# A helical minibinder on the surface of a YhcH/YjgK/YiaL protein

The binder covered a patch of β-strands and neighbouring loops on its target, a bacterial YhcH/YjgK/YiaL family protein. This surface mixed nonpolar side chains with exposed backbone groups, several arginines and an acidic loop. All structures and outcomes described here were predicted computationally, and none was verified by measurement.

Target sequence: MIIDALTNMEFYKGLNERLYKGLKFLKETDVASLPVGRYEIDGDEVVALVQAYDTRLADECRWEAHYTYTDIQYVVEGSEKMGWNTLDGVVKTEDRPEDDVYFFDAEGDHFVVRAGQFAVFTPQDAHRPGLAVDGPAPIKKVVVKVAM

Starting binder, 89 residues: MKEEKTLEEIFEEMKEVIKKGIEEAKKDPKVSEERKELIKKMYEMDQDELIDFLQDADRDSHEYSNPFFSKLMWKLLELWGEYYEVARQ

Computed backbone of the complex, before any changes:
């Protein structure tokens, strides 16, 4: 798991080529002006998903993980609280392999991601996105899916 | 300034996309029966039901990696984005 500001993206240039392509897209594109939609950065290997929604209370937000894709979850406008933990001891309560996702009950550390900041969740990370910081509020977010 | 669609026009576009998705799903052996049933249920939703469903789907859209369902859902989520912007004006 990574949490950082987009201004520090050059630190990650040597980590993974496709991850860096995703960060570069977020830095170089006026994503605040992009409509909700799916945007291919590098075919299906690096894809941006532009989202706009109201954040939810904790009891409406689920713990999840992915099998294949790494997420870069970048906040454009607003703020979102996200949970994190390792997958140790996780027991699936719902499995959607065709969607590259599975769900479980978990506990973990929560942190706030603000405009200009991102979190990276790999297939090794339990994560819980979508939480309201101070009650439900509008957010614009980009999730870059990276096939690492 | 007459270029913007009404909420009803966007809803009708959503219905047309879903209708085409039903026909495409019939032809694709990779689409599960559960997915086919979900697409049919979306077509039967009224405007309020579909909008609530799509707002939830937008929040969870990072979960849609299935090529067929992701493509259908992303067409619908683009229309949801237009709907959301018009509804907030």
């Amino acid at each position: 798991m990574i949490i950082d500001a987009l201004t520090n993206m050059e630190f990650y240039k040597g980590l993974n080529e496709r991850l860096y392509k995703g960060l570069k897209f977020l830095k170089e594109t006026d994503v605040a002006s992009l409509p909700v939609g799916r945007y291919e950065i590098d075919g299906d290997e690096v894809v941006a998903l532009v989202q706009a929604y109201d954040t939810r209370l904790a009891d409406e937000c689920r713990w999840e993980a992915h099998y294949t894709y790494t997420d870069i979850q970048y906040v454009v406008e607003g703020s979102e609280k996200m949970g994190w933990n390792t997958l140790d001891g996780v027991v699936k309560t719902e499995d959607r392999p065709e969607d590259d996702v599975y769900f479980f009950d978990a506990e973990g550390d929560h942190f706030v991601v603000r405009a200009g900041q991102f979190a990276v969740f790999t297939p090794q990370d339990a994560h819980r996105p979508g939480l309201a910081v101070d009650g439900p509020a509008p957010i614009k977010k980009v999730v870059v899916k990276v096939a690492m | 300034m007459k270029e913007e669609k009404t909420l009803e026009e966007i809803f009708e576009e959503m219905k047309e996309v879903i209708k085409k998705g039903i026909e495409e799903a019939k032809k694709d052996p990779k689409v599960s029966e559960e997915r086919k049933e979900l697409i049919k249920k979306m077509y039967e939703m009224d405007q309020d039901e579909l909008i609530d469903f799509l707002q939830d789907a937008d929040r969870d859209s990072h979960e849609y990696s299935n090529p067929f369902f992701s493509k259908l859902m992303w067409k619908l989520l683009e229309l949801w984005g237009e709907y959301y912007e018009v509804a907030r004006q």

Each candidate was made from the parent sequence, meaning the best design at that point, and was compared with it.

## Helices 3 and 4

The variant changing glutamate 78 to valine was predicted to show weaker binding than the parent sequence. In helix 4, Glu78 had only grazed the target's Val36 and Gly37, and with valine the binder could not be placed reliably. Valine's branched side chain suits helices poorly, which may have mattered more than those faint contacts.

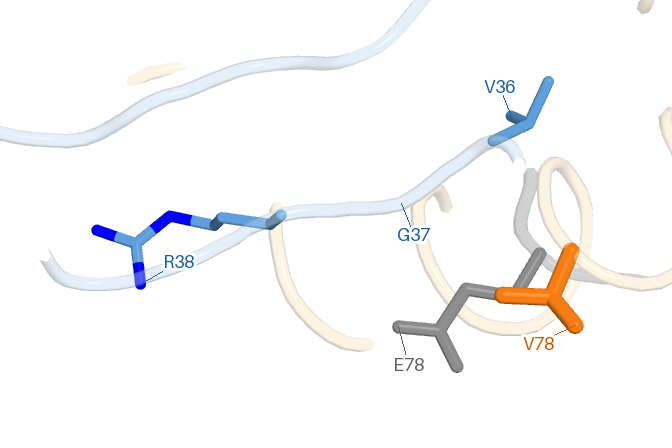
Glutamate 78 to valine, with the old side chain in gray, the new one in orange and the target's Val36, Gly37 and Arg38 in blue. Dashes in these pictures mark polar contacts in a single prediction; the text goes by what most predictions agree on, which may be fewer bonds.

With glutamine 55 to lysine, the binder was expected to bind less tightly. Gln55, in helix 3, had lightly touched the target's Asp54, and the candidate had no dependable bound arrangement. Although lysine can pair with aspartate, the target's nearby Arg56 may have disfavored another positive charge.

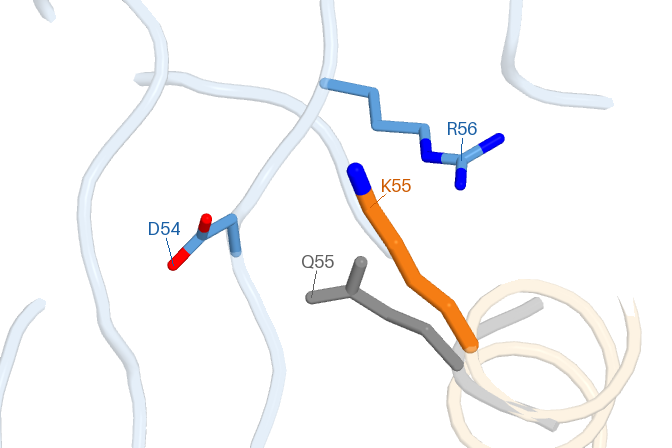
Glutamine 55 to lysine, beside the target's Asp54 and Arg56.

Changing glycine 81 to valine sharply lowered the predicted affinity. Gly81, in helix 4, had just reached the target's Val36, and the replacement left the binder's position uncertain. Glycine lets a helix approach another surface closely, so there may have been no room for valine.

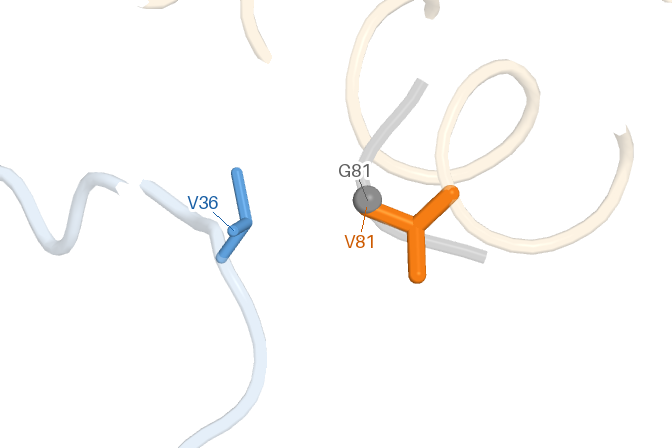
Glycine 81 to valine, beside the target's Val36.

The candidate changing arginine 88 to tyrosine showed weaker modelled binding than the parent sequence. Arg88, near the end of helix 4, had formed a salt bridge with the target's Asp54. Neutral tyrosine could not preserve that charge pairing, a plausible cause, although no reliable complex emerged to inspect.

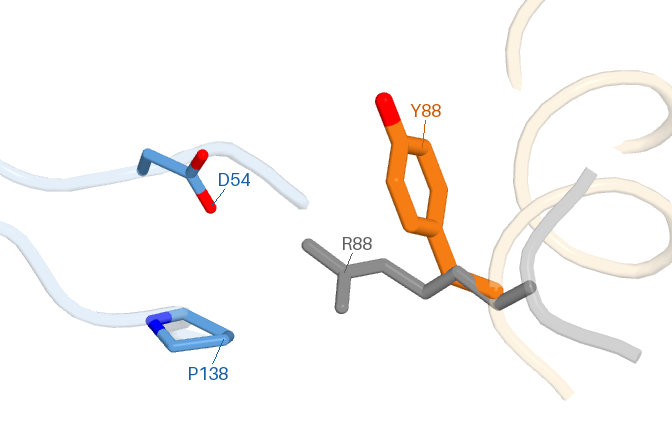
Arginine 88 to tyrosine, with the target's Asp54 and Pro138.

## Helix 1, behind the contact face

With lysine 19 to glutamate, the binder was expected to bind more tightly. Neither residue made a lasting target contact from helix 1. Elsewhere, the binder's Ser61 and His62 gained packing against the target's Val143 and Asp99, respectively. However, binder Glu63 approached the like-charged target Asp44, and binder Arg59 lost its hydrogen bond to the backbone of target Asp54. These mixed changes offered no clear explanation, and the benefit was probably indirect. Glu19 was carried forward.

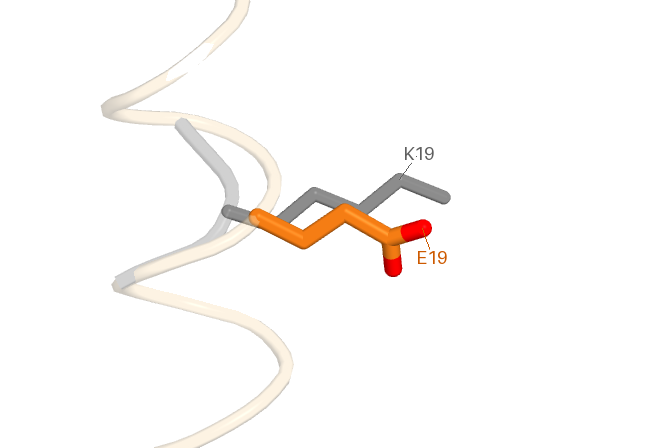
Lysine 19 to glutamate, with no target residue close enough to draw.

## Along the target's strands

Introducing glutamate 78 to lysine together with tyrosine 84 to leucine greatly reduced the computed affinity. Lys78 only brushed the target's Val36. Tyr84, also in helix 4, had rested on the target's Ala52 and Tyr53 while hydrogen bonding to Asp54 and the Tyr53 backbone, whereas Leu84 scarcely reached Ala52. The binder shifted: its Ser65 gained contacts with target Asp99, but its Glu63 lost a salt bridge to target Arg38. Losing tyrosine's ring and hydroxyl was a likely cause, though neither replacement was tested alone.

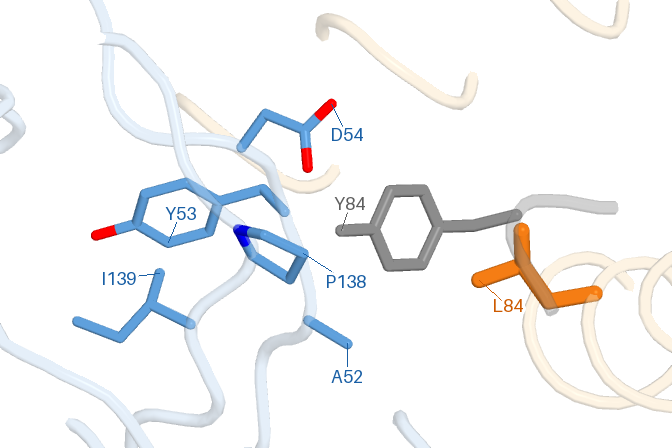
Tyrosine 84 to leucine, with the target's Ala52, Tyr53, Asp54, Pro138 and Ile139.

The variant changing serine 61 to asparagine was predicted to bind more strongly than the parent sequence. In the loop after helix 3, Ser61 had hydrogen bonded to the target's Gln51 and leaned on Val143. Asn61 kept that bond and packed against the target's Leu49 and Gln51, while binder Arg59 regained its bond to the target's Asp54 backbone. The larger amide seemingly filled the site better while remaining polar. Asn61 joined Glu19 in the parent sequence.

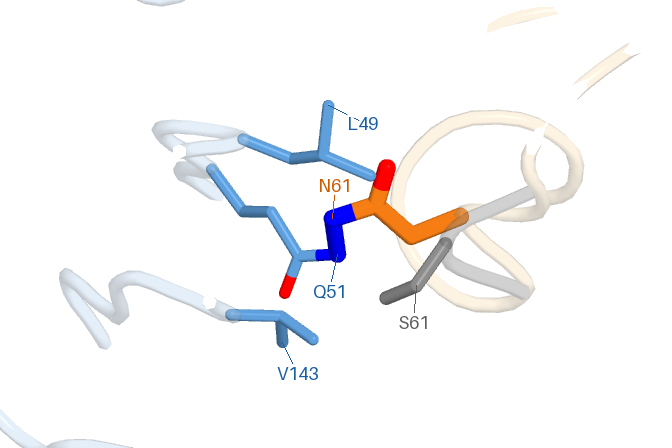
Serine 61 to asparagine, among the target's Leu49, Gln51 and Val143.

With tryptophan 80 to phenylalanine, the binder was expected to bind far less tightly. From helix 4, Trp80 had hydrogen bonded to the backbone of the target's Ala52. Phenylalanine lacks the ring NH that donates this bond, which may explain why the candidate found no convincing placement.

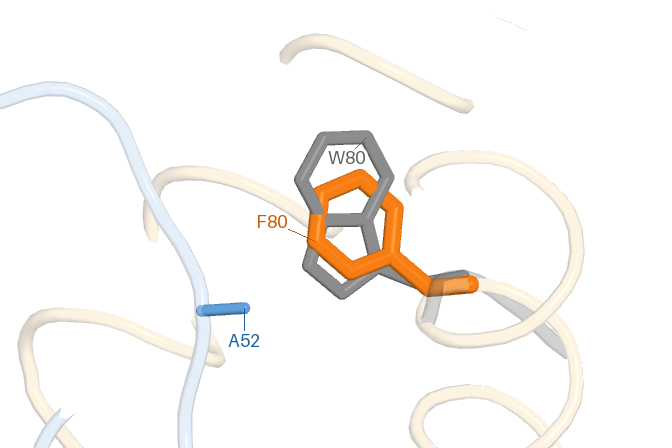
Tryptophan 80 to phenylalanine, beside the target's Ala52.

## The rim around the target's Arg38

Changing serine 70 to aspartate lowered the predicted affinity. Ser70, in helix 4, had skimmed the target's Arg38, but Asp70 made no persistent target contact despite its complementary charge. The replacement apparently gave up a small contact without earning a salt bridge.

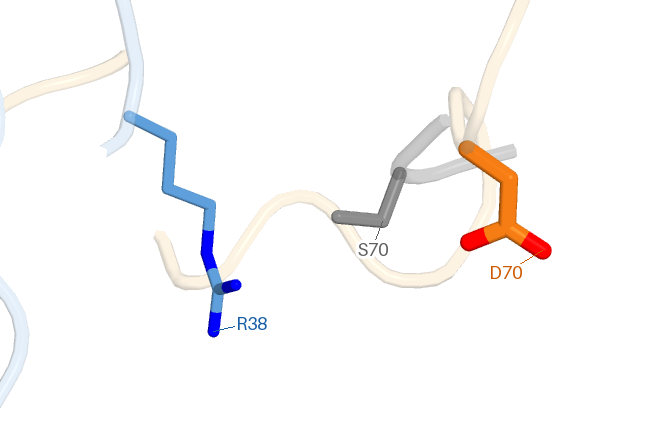
Serine 70 to aspartate, near the target's Arg38.

The candidate combining serine 70 to tyrosine with leucine 77 to methionine showed weaker computed binding than the parent sequence. Tyr70 lay against the target's Arg38 and hydrogen bonded to it, while Met77, like leucine before it, only grazed target Val36. These contacts did not explain the decline, and the two effects could not be separated.

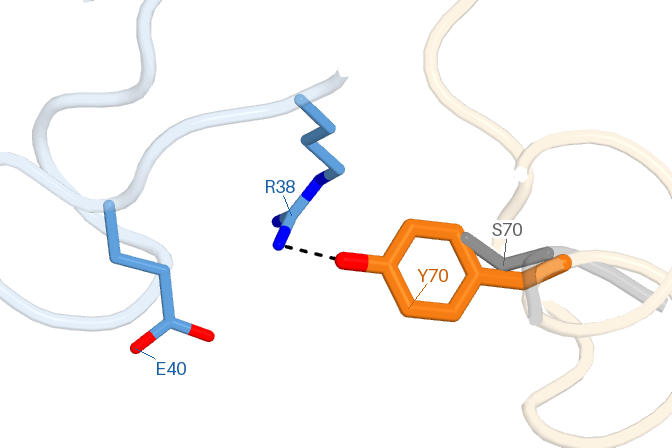
Serine 70 to tyrosine, with the target's Arg38 and Glu40.

## Helix 3 and the following loop

With aspartate 60 to leucine, the binder was expected to bind much less tightly. Asp60, in helix 3, had made slight contact with the target's Arg96, and the candidate's placement was unreliable. A nonpolar side chain probably suited these charged surroundings poorly.

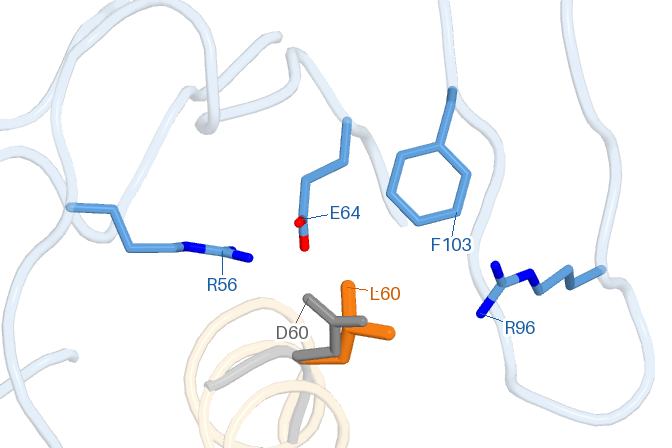
Aspartate 60 to leucine, laid onto the earlier design's pose, with the target's Arg56, Glu64, Arg96 and Phe103.

Introducing glutamine 55 to lysine, now alongside Glu19 and Asn61, greatly lowered the modelled affinity. In this parent sequence, Gln55 lay against the target's Tyr53 and hydrogen bonded to the Asp54 backbone. Lysine again gave no trustworthy complex, and the larger penalty may have reflected glutamine having more contacts to lose.

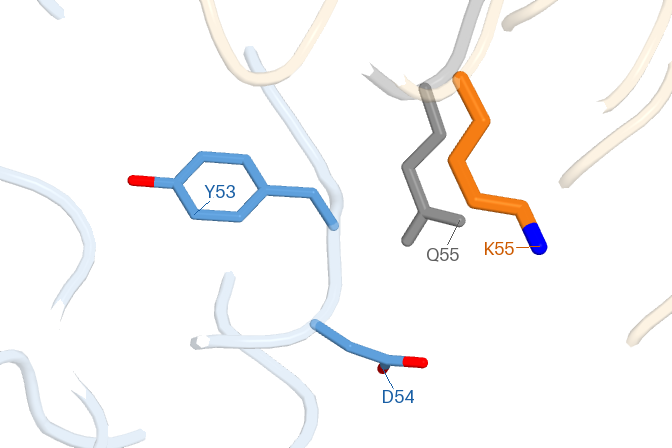
Glutamine 55 to lysine, beside the target's Tyr53 and Asp54.

The variant changing asparagine 61 to lysine was predicted to show far weaker binding than the parent sequence. Lys61 still touched the target's Gln51 but lost both the hydrogen bond to it and the packing against Leu49. Taken with the serine comparison, this suggested a preference for a compact, neutral amide.

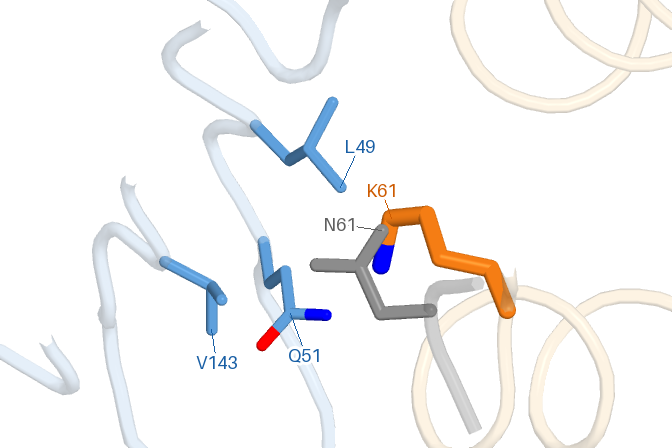
Asparagine 61 to lysine, among the target's Leu49, Gln51 and Val143.

## The helices away from the contact face

With lysine 20 to glutamate and phenylalanine 68 to leucine, the binder was expected to bind more tightly. Position 20 in helix 1 and position 68 in helix 4 had no sustained target contacts before or after. An effect on the binder's charge or internal packing was possible, but neither replacement could be credited alone. Both entered the parent sequence.

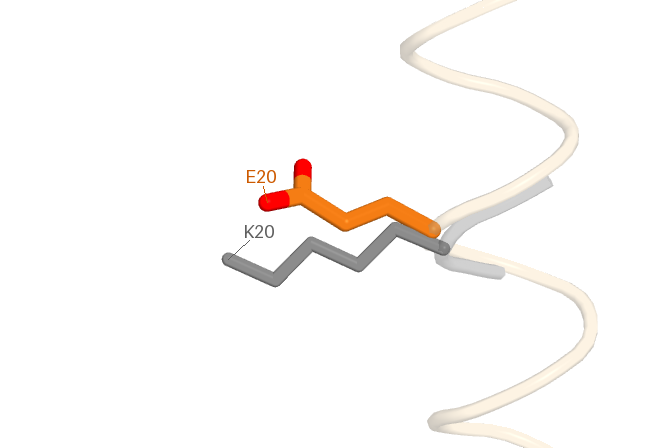
Lysine 20 to glutamate, with no target residue near enough to show.

## The target's acidic loop and Val36

Changing histidine 62 to asparagine sharply reduced the predicted affinity. From the binder's loop, His62 had packed against the target's Asp99 and Val101, whereas Asn62 reached only Asp99. The broader histidine ring may have been needed to span both.

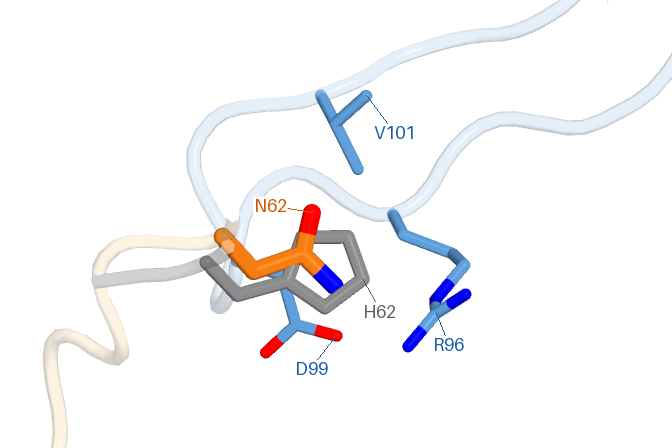
Histidine 62 to asparagine, with the target's Arg96, Asp99 and Val101.

The candidate changing leucine 77 to lysine showed far weaker modelled binding than the parent sequence. Both side chains merely brushed the target's Val36. Farther along helix 4, however, Tyr84 lost its bond to the target's Tyr53 backbone and its packing against Asp54, and binder Arg88 left target Pro138. The charge may have disturbed how the helix sat.

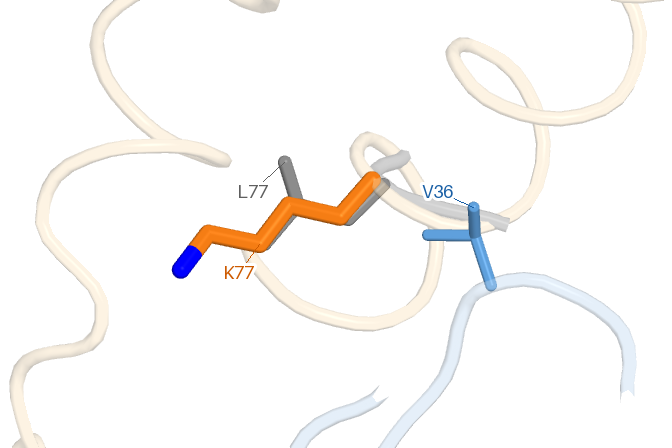
Leucine 77 to lysine, beside the target's Val36.

## The whole interface

The best design carried lysine 19 to glutamate, lysine 20 to glutamate, serine 61 to asparagine and phenylalanine 68 to leucine. Its predicted binding was far better than the starting design's, and its interface was modelled with confidence.

Final binder: MKEEKTLEEIFEEMKEVIEEGIEEAKKDPKVSEERKELIKKMYEMDQDELIDFLQDADRDNHEYSNPLFSKLMWKLLELWGEYYEVARQ

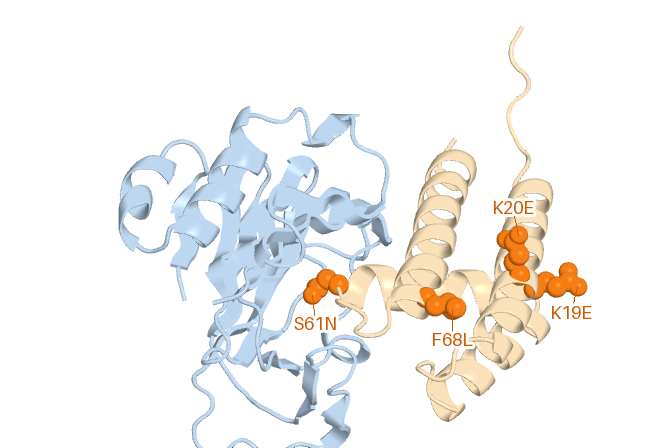
The final complex, with the target in pale blue, the binder in pale orange and side chains that differ from the start as orange spheres.

The predictions favored a binder that hydrogen bonded to the target's backbone from Ala52 to Asp54, using Gln55, Asp58, Arg59, Trp80 and Tyr84. At binder position 80, and probably 84, they preferred an aromatic ring bearing a hydrogen-bond donor. In the binder's loop, they favored histidine at 62 and a compact amide at 61, which finally rested against target Val143. Binder Arg35 paired with the target's Glu98 and Asp99, binder Glu63 paired with Arg38, and binder Trp74 covered Gly37, Arg38 and Leu49, though these three positions were never varied.

The predictions also favored keeping the binder's Asp60, Leu77, Gly81 and Arg88. They disfavored lysine at 55, 61 or 77, valine at 78 or 81, and aspartate at 70, so even lightly touching positions called for care. Away from the interface, they twice favored candidates that included an exchange of lysine for glutamate in helix 1.